Researcher: The target is the ribosomal subunit interface protein.

Target sequence: MDVKIQTVHFESDEKLIEFVRKKLDKLNTFHDRITKVDVFLKLDNVVHTLKDKIVELRVHVPKRDFFVKASSKSFEESFDNAYLSLINQLKRQKEKQAA

Starting minibinder sequence: SPEDAAFLRFALDEVADMHEARIPYLEGASSEEIQEFIDRYRGQQEQLIAGADPEENYPILESAQRRFDRTVARLRALMN

This is the structural model for those sequences.
């Protein structure tokens, strides 16, 4: 599984990068068909935005891509919310394939 | 299938772990904020168990329900 992490409008934080990689590695243990994950960590510059830490995940599996996005006051919370959304989508896809 | 059950257990554990880790950050939160958190946790858990056979997955579902109930009890203590 190939993980590419990009930051927009802020300098990367090694602890945040490790947090993201650790979570995606754990997911890969239980869903081994993921080939690549593109992670975008964005700081929103819009005035009056309290939830300005944006995480976007583009997830590549054979024959299909998934896209999830979340924002909050911290990148870790935003990642967790996007990660749970991804888990939900992956579970629903597995159920369709088993039918 | 064993693989589907393993993934369901993993997913429910991740939901529980993430919400449990947030409890300290809710000390001092309003009752409305705590209730919204509870509702979000319930909703995320319900999405994962939708379509799962309750008899086939009983231990997994019971464990998730027990963790959810424990977290709600802890959060309701904060609302006082």
């Amino acid at each position: 599984m190939d993980v590419k992490i990009q930051t927009v409008h802020f300098e990367s934080d090694e602890k945040l990068i490790e947090f993201v990689r650790k979570k995606l590695d754990k997911l890969n243990t239980f869903h081994d068909r993921i080939t690549k994950v593109d992670v975008f960590l964005k700081l929103d510059n819009v005035v009056h935005t309290l939830k300005d830490k944006i995480v976007e995940l583009r997830v590549h599996v054979p024959k299909r891509d998934f896209f999830v996005k979340a924002s909050s006051k911290s990148f870790e919370e935003s990642f967790d919310n996007a990660y749970l959304s991804l888990i939900n989508q992956l579970k629903r896809q597995k159920e369709k394939q088993a039918a | 299938s064993p693989e589907d059950a393993a993934f369901l257990r993993f997913a429910l554990d991740e939901v529980a772990d993430m919400h449990e880790a947030r409890i300290p950050y809710l000390e001092g939160a309003s009752s409305e904020e705590i209730q919204e958190f509870i509702d979000r946790y319930r909703g995320q858990q319900e999405q994962l168990i939708a379509g799962a056979d309750p008899e086939e997955n009983y231990p997994i579902l019971e464990s998730a329900q027990r963790r959810f109930d424990r977290t709600v009890a802890r959060l309701r203590a904060l609302m006082n």

Modeller: All the structures and effects here are computed predictions, judged at the binding interface rather than measured.

Researcher: What does R22N, in the binder's first helix, do?

Modeller: The mutant is predicted to bind more weakly. R22 forms a salt bridge with the target's E77, whereas the shorter, neutral asparagine finds no lasting partner. Binder Q47 also loses its hold on target N88. The starting sequence remains the working design.

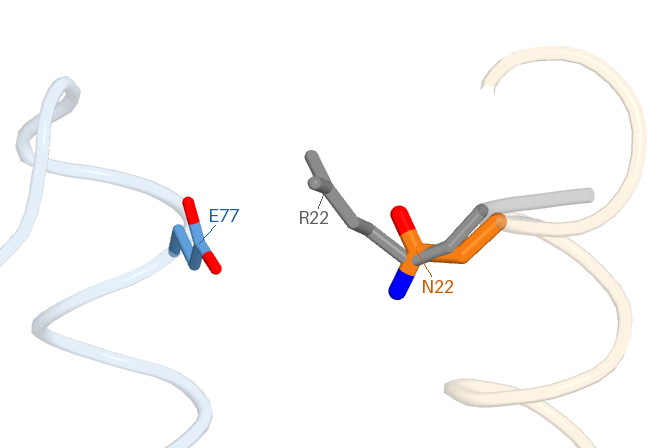
R22N near target E77, with the old side chain in gray, the new one in orange and the target residue in blue. Each close-up shows one of several predicted models, with close polar atoms joined by dashes; some don't hold up in repeat predictions, and the text doesn't count them.

Researcher: What about F7I, earlier in that helix?

Modeller: Predicted binding is weaker, so F7 stays. The phenylalanine lies against the target's helical residues L27, F30, I87, K91 and K94. Isoleucine is also hydrophobic, but it loses L27 and I87, which suggests it is too small to span this surface.

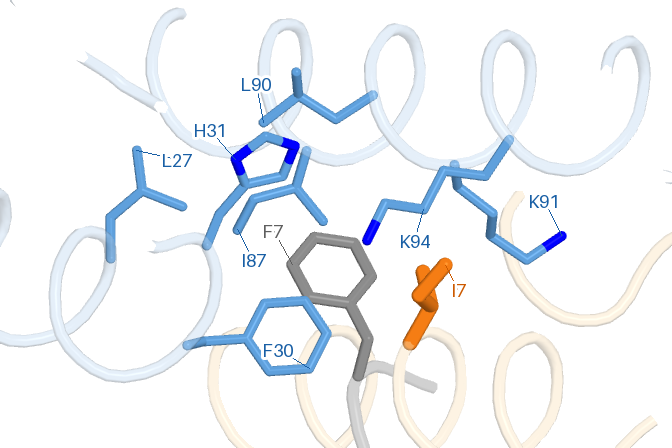
F7I among target L27, F30, H31, I87, L90, K91 and K94.

Researcher: And a polar residue there, F7Q?

Modeller: This too is expected to bind more weakly than the working design. Of the ring's target partners, glutamine retains only F30 and K94. A flexible amide is probably a poor substitute for a broad nonpolar face. In both position 7 mutants, binder R40 gains a salt bridge to target E77 while binder E14 loses one to target K23, so the effects extend beyond the mutated site.

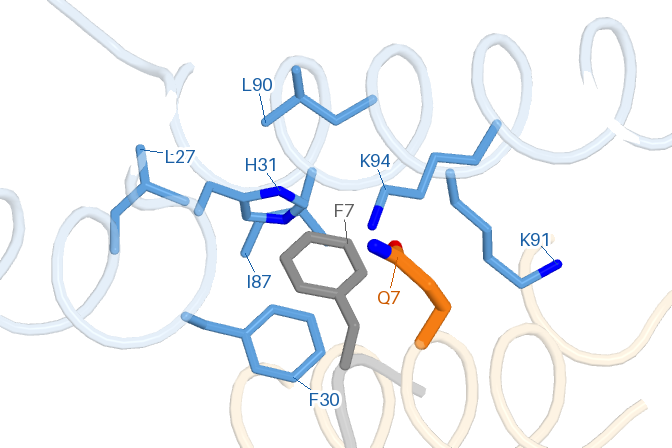
F7Q with target L27, F30, H31, I87, L90, K91 and K94.

Researcher: How does R22K compare?

Modeller: Predicted binding is about the same. Lysine gives up the salt bridge to target E77 and only grazes target D80, so that particular bridge seems dispensable. A long, positive side chain near these acids may be enough. The working design keeps arginine.

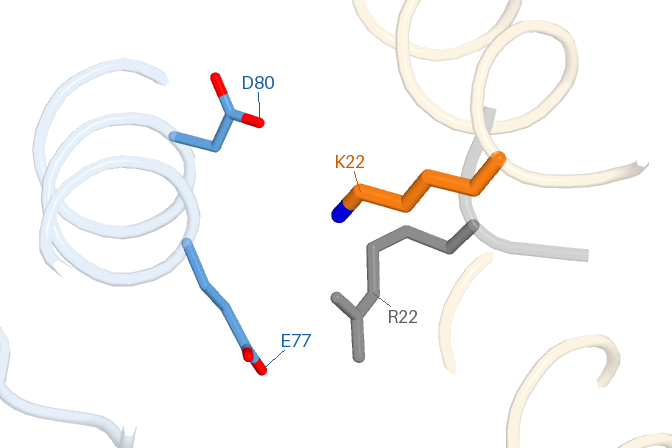
R22K beside target E77 and D80.

Researcher: What happens with A6I in the first helix?

Modeller: There is no real change in computed binding. Alanine just brushes target F30, and isoleucine rests more fully against it, while binder Q47 loses its hydrogen bond to target N88. The added hydrophobic contact brings no net benefit, and A6 stays.

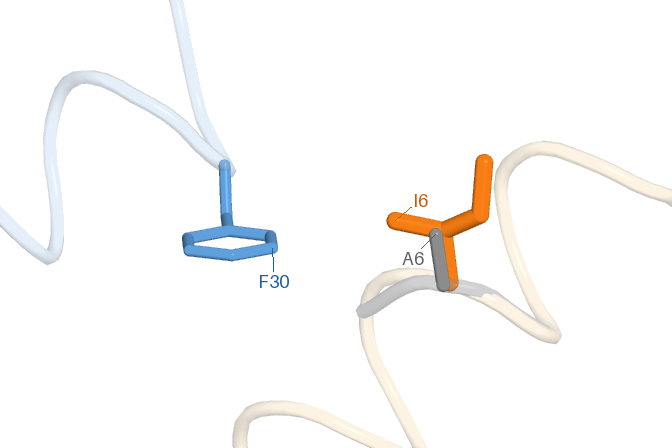
A6I next to target F30.

Researcher: And E14D, in the middle of that helix?

Modeller: That mutant is predicted to bind far more weakly. E14 makes salt bridges to target K23 and K26, hydrogen-bonds to target Y83, and lies against K26, Y83 and I87. Aspartate has the same charge but is one methylene shorter, and may be unable to reach those partners together. Its complex cannot be placed with confidence, so that explanation is tentative. E14 is retained.

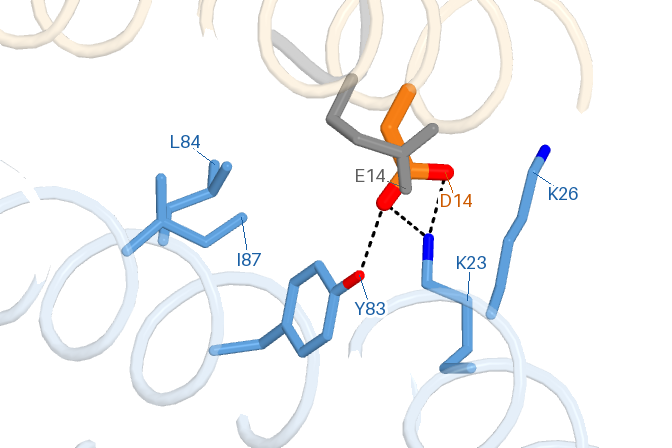
E14D with target K23, K26, Y83, L84 and I87.

Researcher: What does A50E do in the binder's loop?

Modeller: It leaves expected binding essentially unchanged. Both alanine and glutamate only skim target K91 and E95, and the new charge forms no salt bridge with the lysine. The mutation is not carried forward.

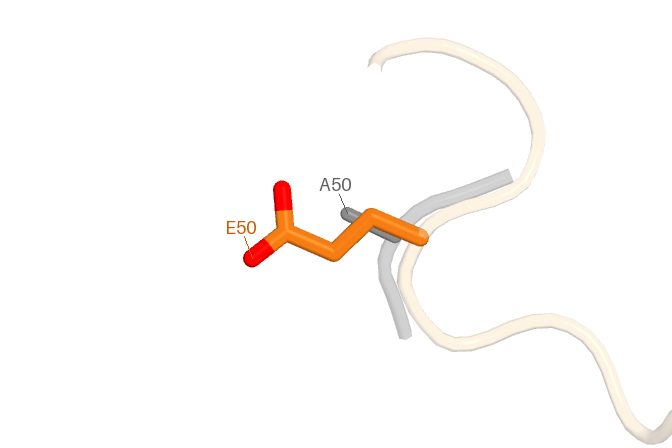
A50E, with no target residue close enough to be drawn.

Researcher: Back in the first helix, what about A11Y?

Modeller: The prediction is weaker binding. Alanine has only a glancing contact with target I87, while tyrosine hydrogen-bonds to H31 in a target loop and presses against H31, I87 and K91. However, binder F7, one helical turn away, loses target L27, I87 and K91. The new ring appears to crowd its neighbour, and A11 stays.

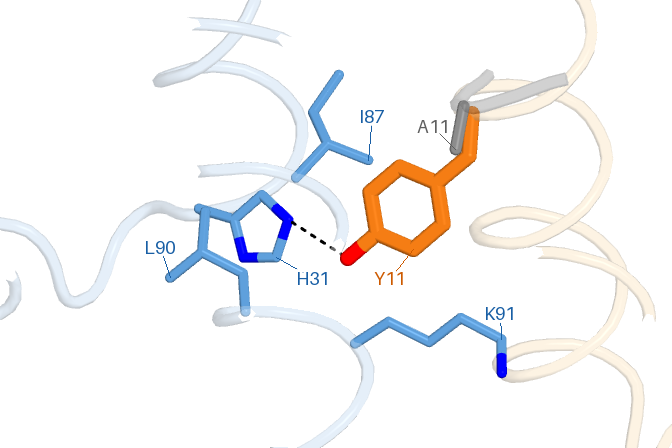
A11Y among target H31, I87, L90 and K91.

Researcher: How does L48M, in the binder's second helix, fare?

Modeller: It is predicted to bind more tightly and becomes the working design. Leucine's contact is a backbone hydrogen bond to target K91. Methionine preserves it and also settles against target L84, I87 and N88, perhaps because an unbranched, flexible chain can follow that helix's surface. Elsewhere, binder R22 gains a salt bridge to target D80, and binder Q47 loses its hydrogen bond to N88.

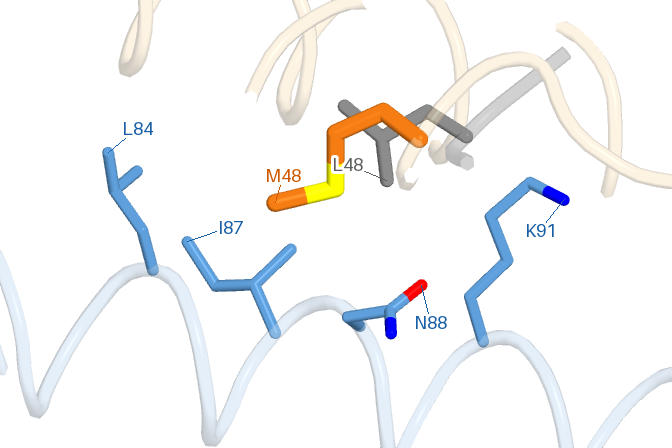
L48M alongside target L84, I87, N88 and K91.

Researcher: With M48 in place, what does R22D do?

Modeller: Modelled binding weakens, so arginine stays. In this design R22 forms a salt bridge with target D80, leans on target E77 and hydrogen-bonds to the backbone of target E76. Aspartate sustains none of these contacts. It is short, like asparagine, and its negative charge is probably unwelcome beside this acidic patch.

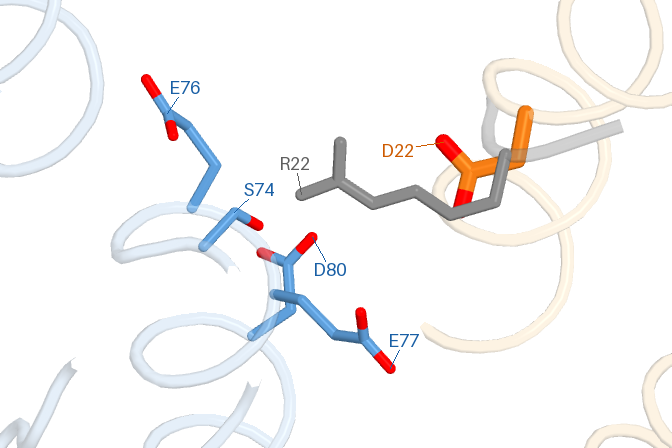
R22D near target S74, E76, E77 and D80.

Researcher: And M18I, a turn earlier in the first helix?

Modeller: Tighter binding is predicted, and I18 joins M48 in the working design. Methionine contacts target D80 and L84. Isoleucine keeps both and adds target Y83, although binder F7 slips away from target K94. The compact, branched side chain may fit more snugly against the tyrosine ring.

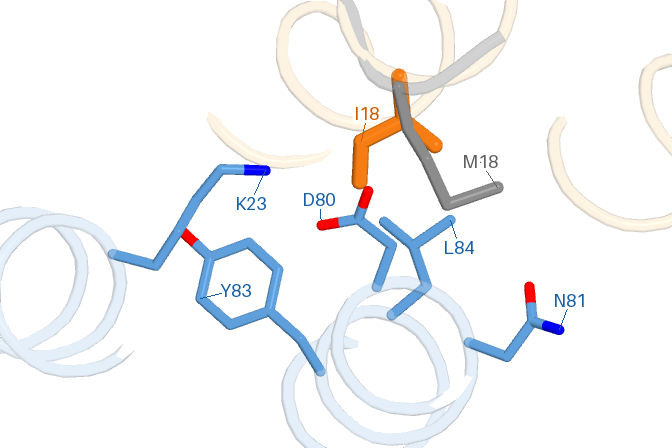
M18I with target K23, D80, N81, Y83 and L84.

Researcher: What about D4Q, near the binder's N terminus?

Modeller: Computed binding holds level. D4 is only marginally in contact with target K94 in the working design, and glutamine rests against target E95 instead. Meanwhile K94 gains a salt bridge with binder E3 and renews its contact with binder F7. This end of the helix seems to allow alternative arrangements, and D4 is kept.

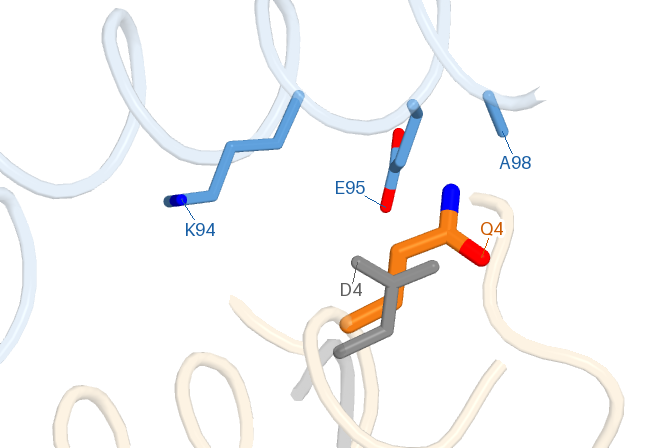
D4Q near target K94, E95 and A98.

Researcher: What does I18E do?

Modeller: The mutant is expected to bind far more weakly, so I18 remains. Glutamate still lies against target D80 and L84, but it loses target Y83 and puts a negative charge close to D80. Repulsion and the cost of partly burying a carboxylate are likely causes. A regained salt bridge between binder E14 and target K23 does not compensate.

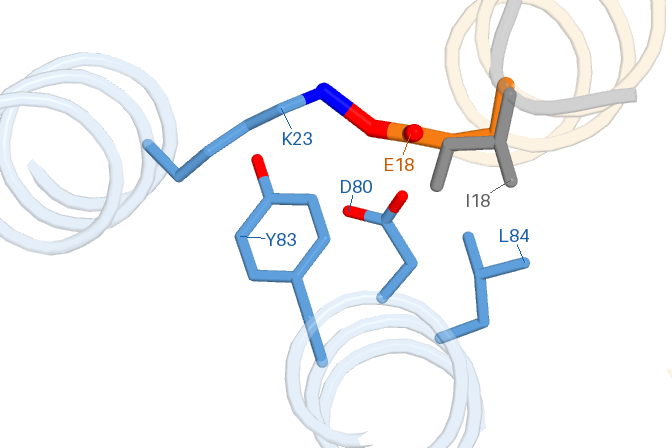
I18E beside target K23, D80, Y83 and L84.

Researcher: And an acid in the second helix, M48D?

Modeller: Predicted binding is about equal to the working design's. Aspartate gives up methionine's packing against target L84, I87 and N88, but hydrogen-bonds to N88 and keeps the backbone bond to target K91. Binder Q44 now contacts L84, and binder Q47 makes a backbone hydrogen bond with N88. These may offset the loss, so hydrophobic packing is apparently not the only option here. M48 stays.

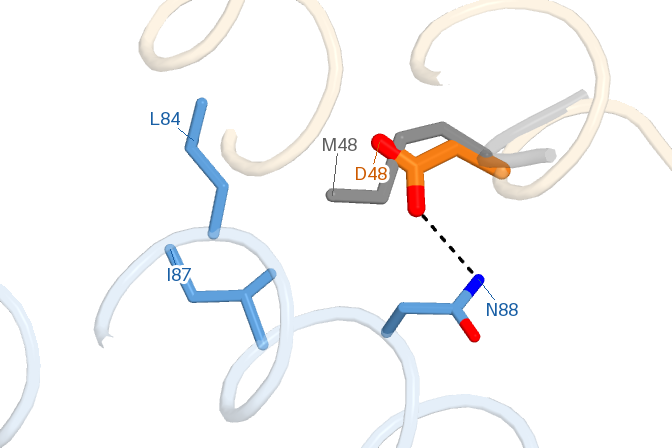
M48D alongside target L84, I87 and N88.

Researcher: How does an aromatic residue at 22, R22Y, behave?

Modeller: It makes little difference to modelled binding. Arginine's salt bridge to target D80 becomes a hydrogen bond, and the tyrosine lies against target E77. Binder E3 also pairs with target K94. Since lysine and tyrosine are tolerated while asparagine and aspartate are not, reach may matter more than positive charge. R22 is retained.

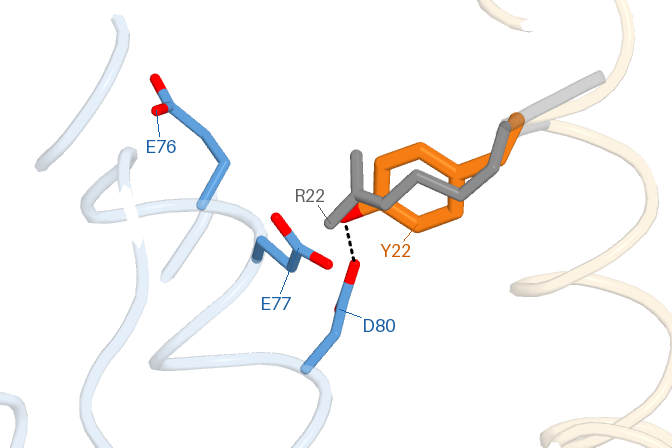
R22Y with target E76, E77 and D80.

Researcher: What about F37Q in the second helix?

Modeller: This mutant is predicted to bind more tightly, and Q37 enters the working design. Phenylalanine has no consistent contact with the target, whereas glutamine hydrogen-bonds to target E77. An amide can donate a hydrogen bond to a carboxylate, which plausibly suits this polar region. Other new contacts may contribute: binder R22 hydrogen-bonds to target N81, and binder E33 and E36 form salt bridges with the target's loop residues K73 and K51, respectively.

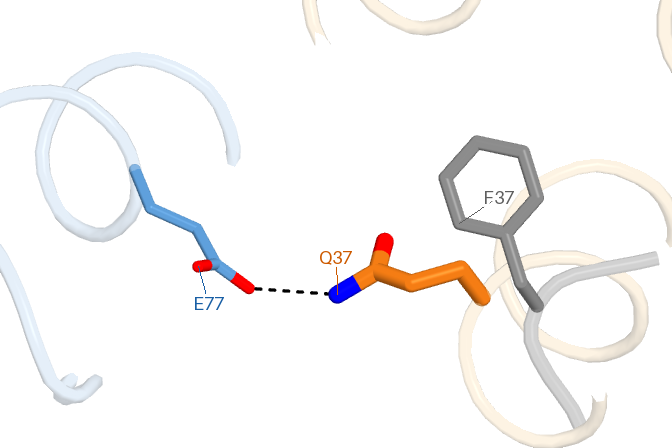
F37Q next to target E77.

Researcher: On that background, what does A11L do?

Modeller: Binding is computed to be weaker, and alanine stays. Leucine sits against target I87 and K91, where alanine hardly reaches I87, but binder F7 loses target L27, H31 and I87. New salt bridges from binder D4 and E14 do not make up the difference. As with tyrosine, bulk at position 11 seems to displace F7.

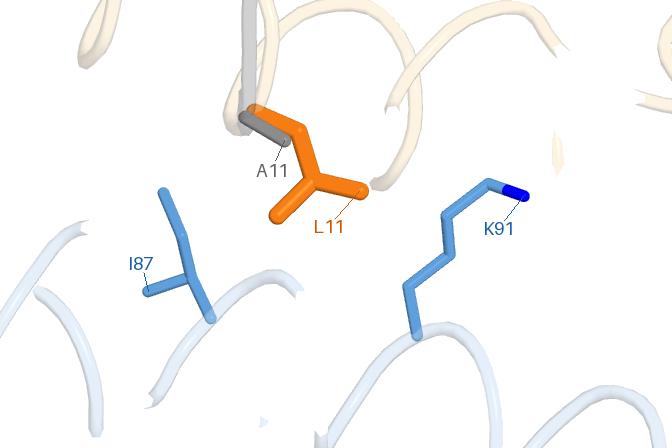
A11L beside target I87 and K91.

Researcher: How about Q47E in the second helix?

Modeller: Expected binding is much the same. Glutamine only grazes target N88, and glutamate is similarly peripheral to target N88 and R92, forming no salt bridge. Binder Q44 loses contact with target L84 at no evident cost. The working design keeps Q47.

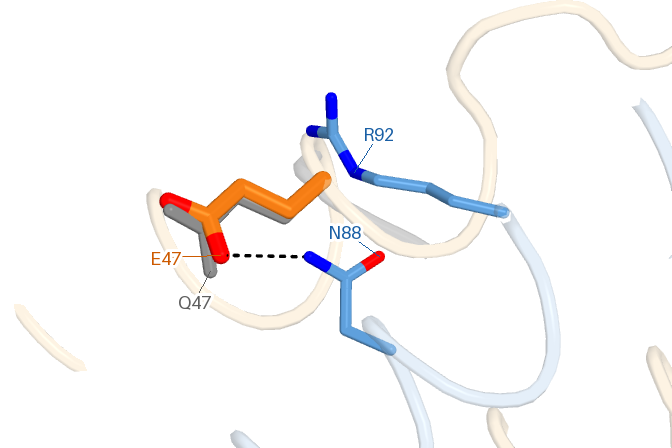
Q47E near target N88 and R92.

Researcher: And R40Q, in the same helix?

Modeller: The prediction shows no appreciable change. Arginine rests against target N81 but sits near the positive charge of target K51. Glutamine removes that possible repulsion along with most of the N81 contact, while binder R22 gains a salt bridge to target E77. The effects may cancel, and R40 stays.

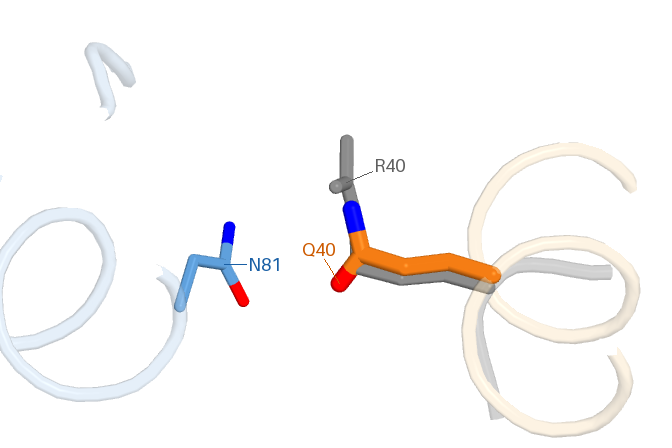
R40Q beside target N81.

Researcher: Which design ranks highest overall?

Modeller: The one carrying L48M, M18I and F37Q. It is predicted to bind far more tightly than the starting design, and its interface is modelled with confidence.

Its sequence is: SPEDAAFLRFALDEVADIHEARIPYLEGASSEEIQEQIDRYRGQQEQMIAGADPEENYPILESAQRRFDRTVARLRALMN

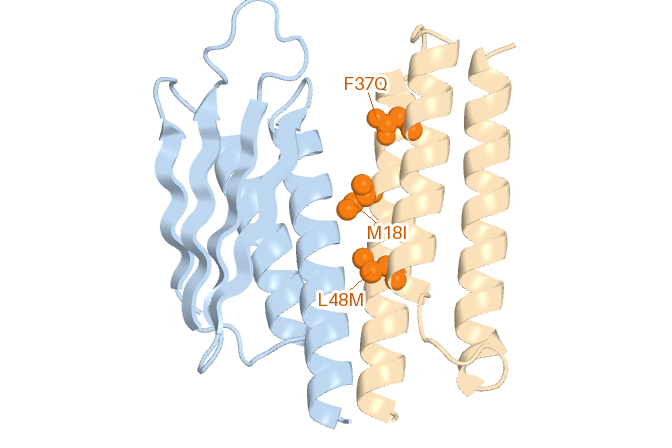
The whole final complex, with the target in pale blue, the binder in pale orange and the side chains that differ from the start as orange spheres.

Researcher: What does this target want from a binder?

Modeller: In the binder's first helix, the predictions favor aromatic rings at 7 and 10 over the target's hydrophobic surface around L27, F30 and I87, although F10 itself is not varied. They favor glutamate at 14, long enough to reach target K26 and Y83, and a branched hydrophobic residue, isoleucine, at 18 against target Y83 and L84. Position 22 appears to need a long side chain that can approach target E77 and D80.

In the second helix, they favor a hydrogen-bonding glutamine at 37 facing target E77, and a residue at 48 that engages target N88. Methionine does that through packing, and aspartate does about as well through hydrogen bonding. The mutations at binder positions 4, 6, 40, 47 and 50 make little predicted difference.

The predictions argue most strongly against shortening binder E14 or placing an acid at 18 beside target D80. They also disfavor short polar residues at 22, smaller replacements for the ring at 7, and bulk at 11, where alanine seems to leave F7 the room it needs.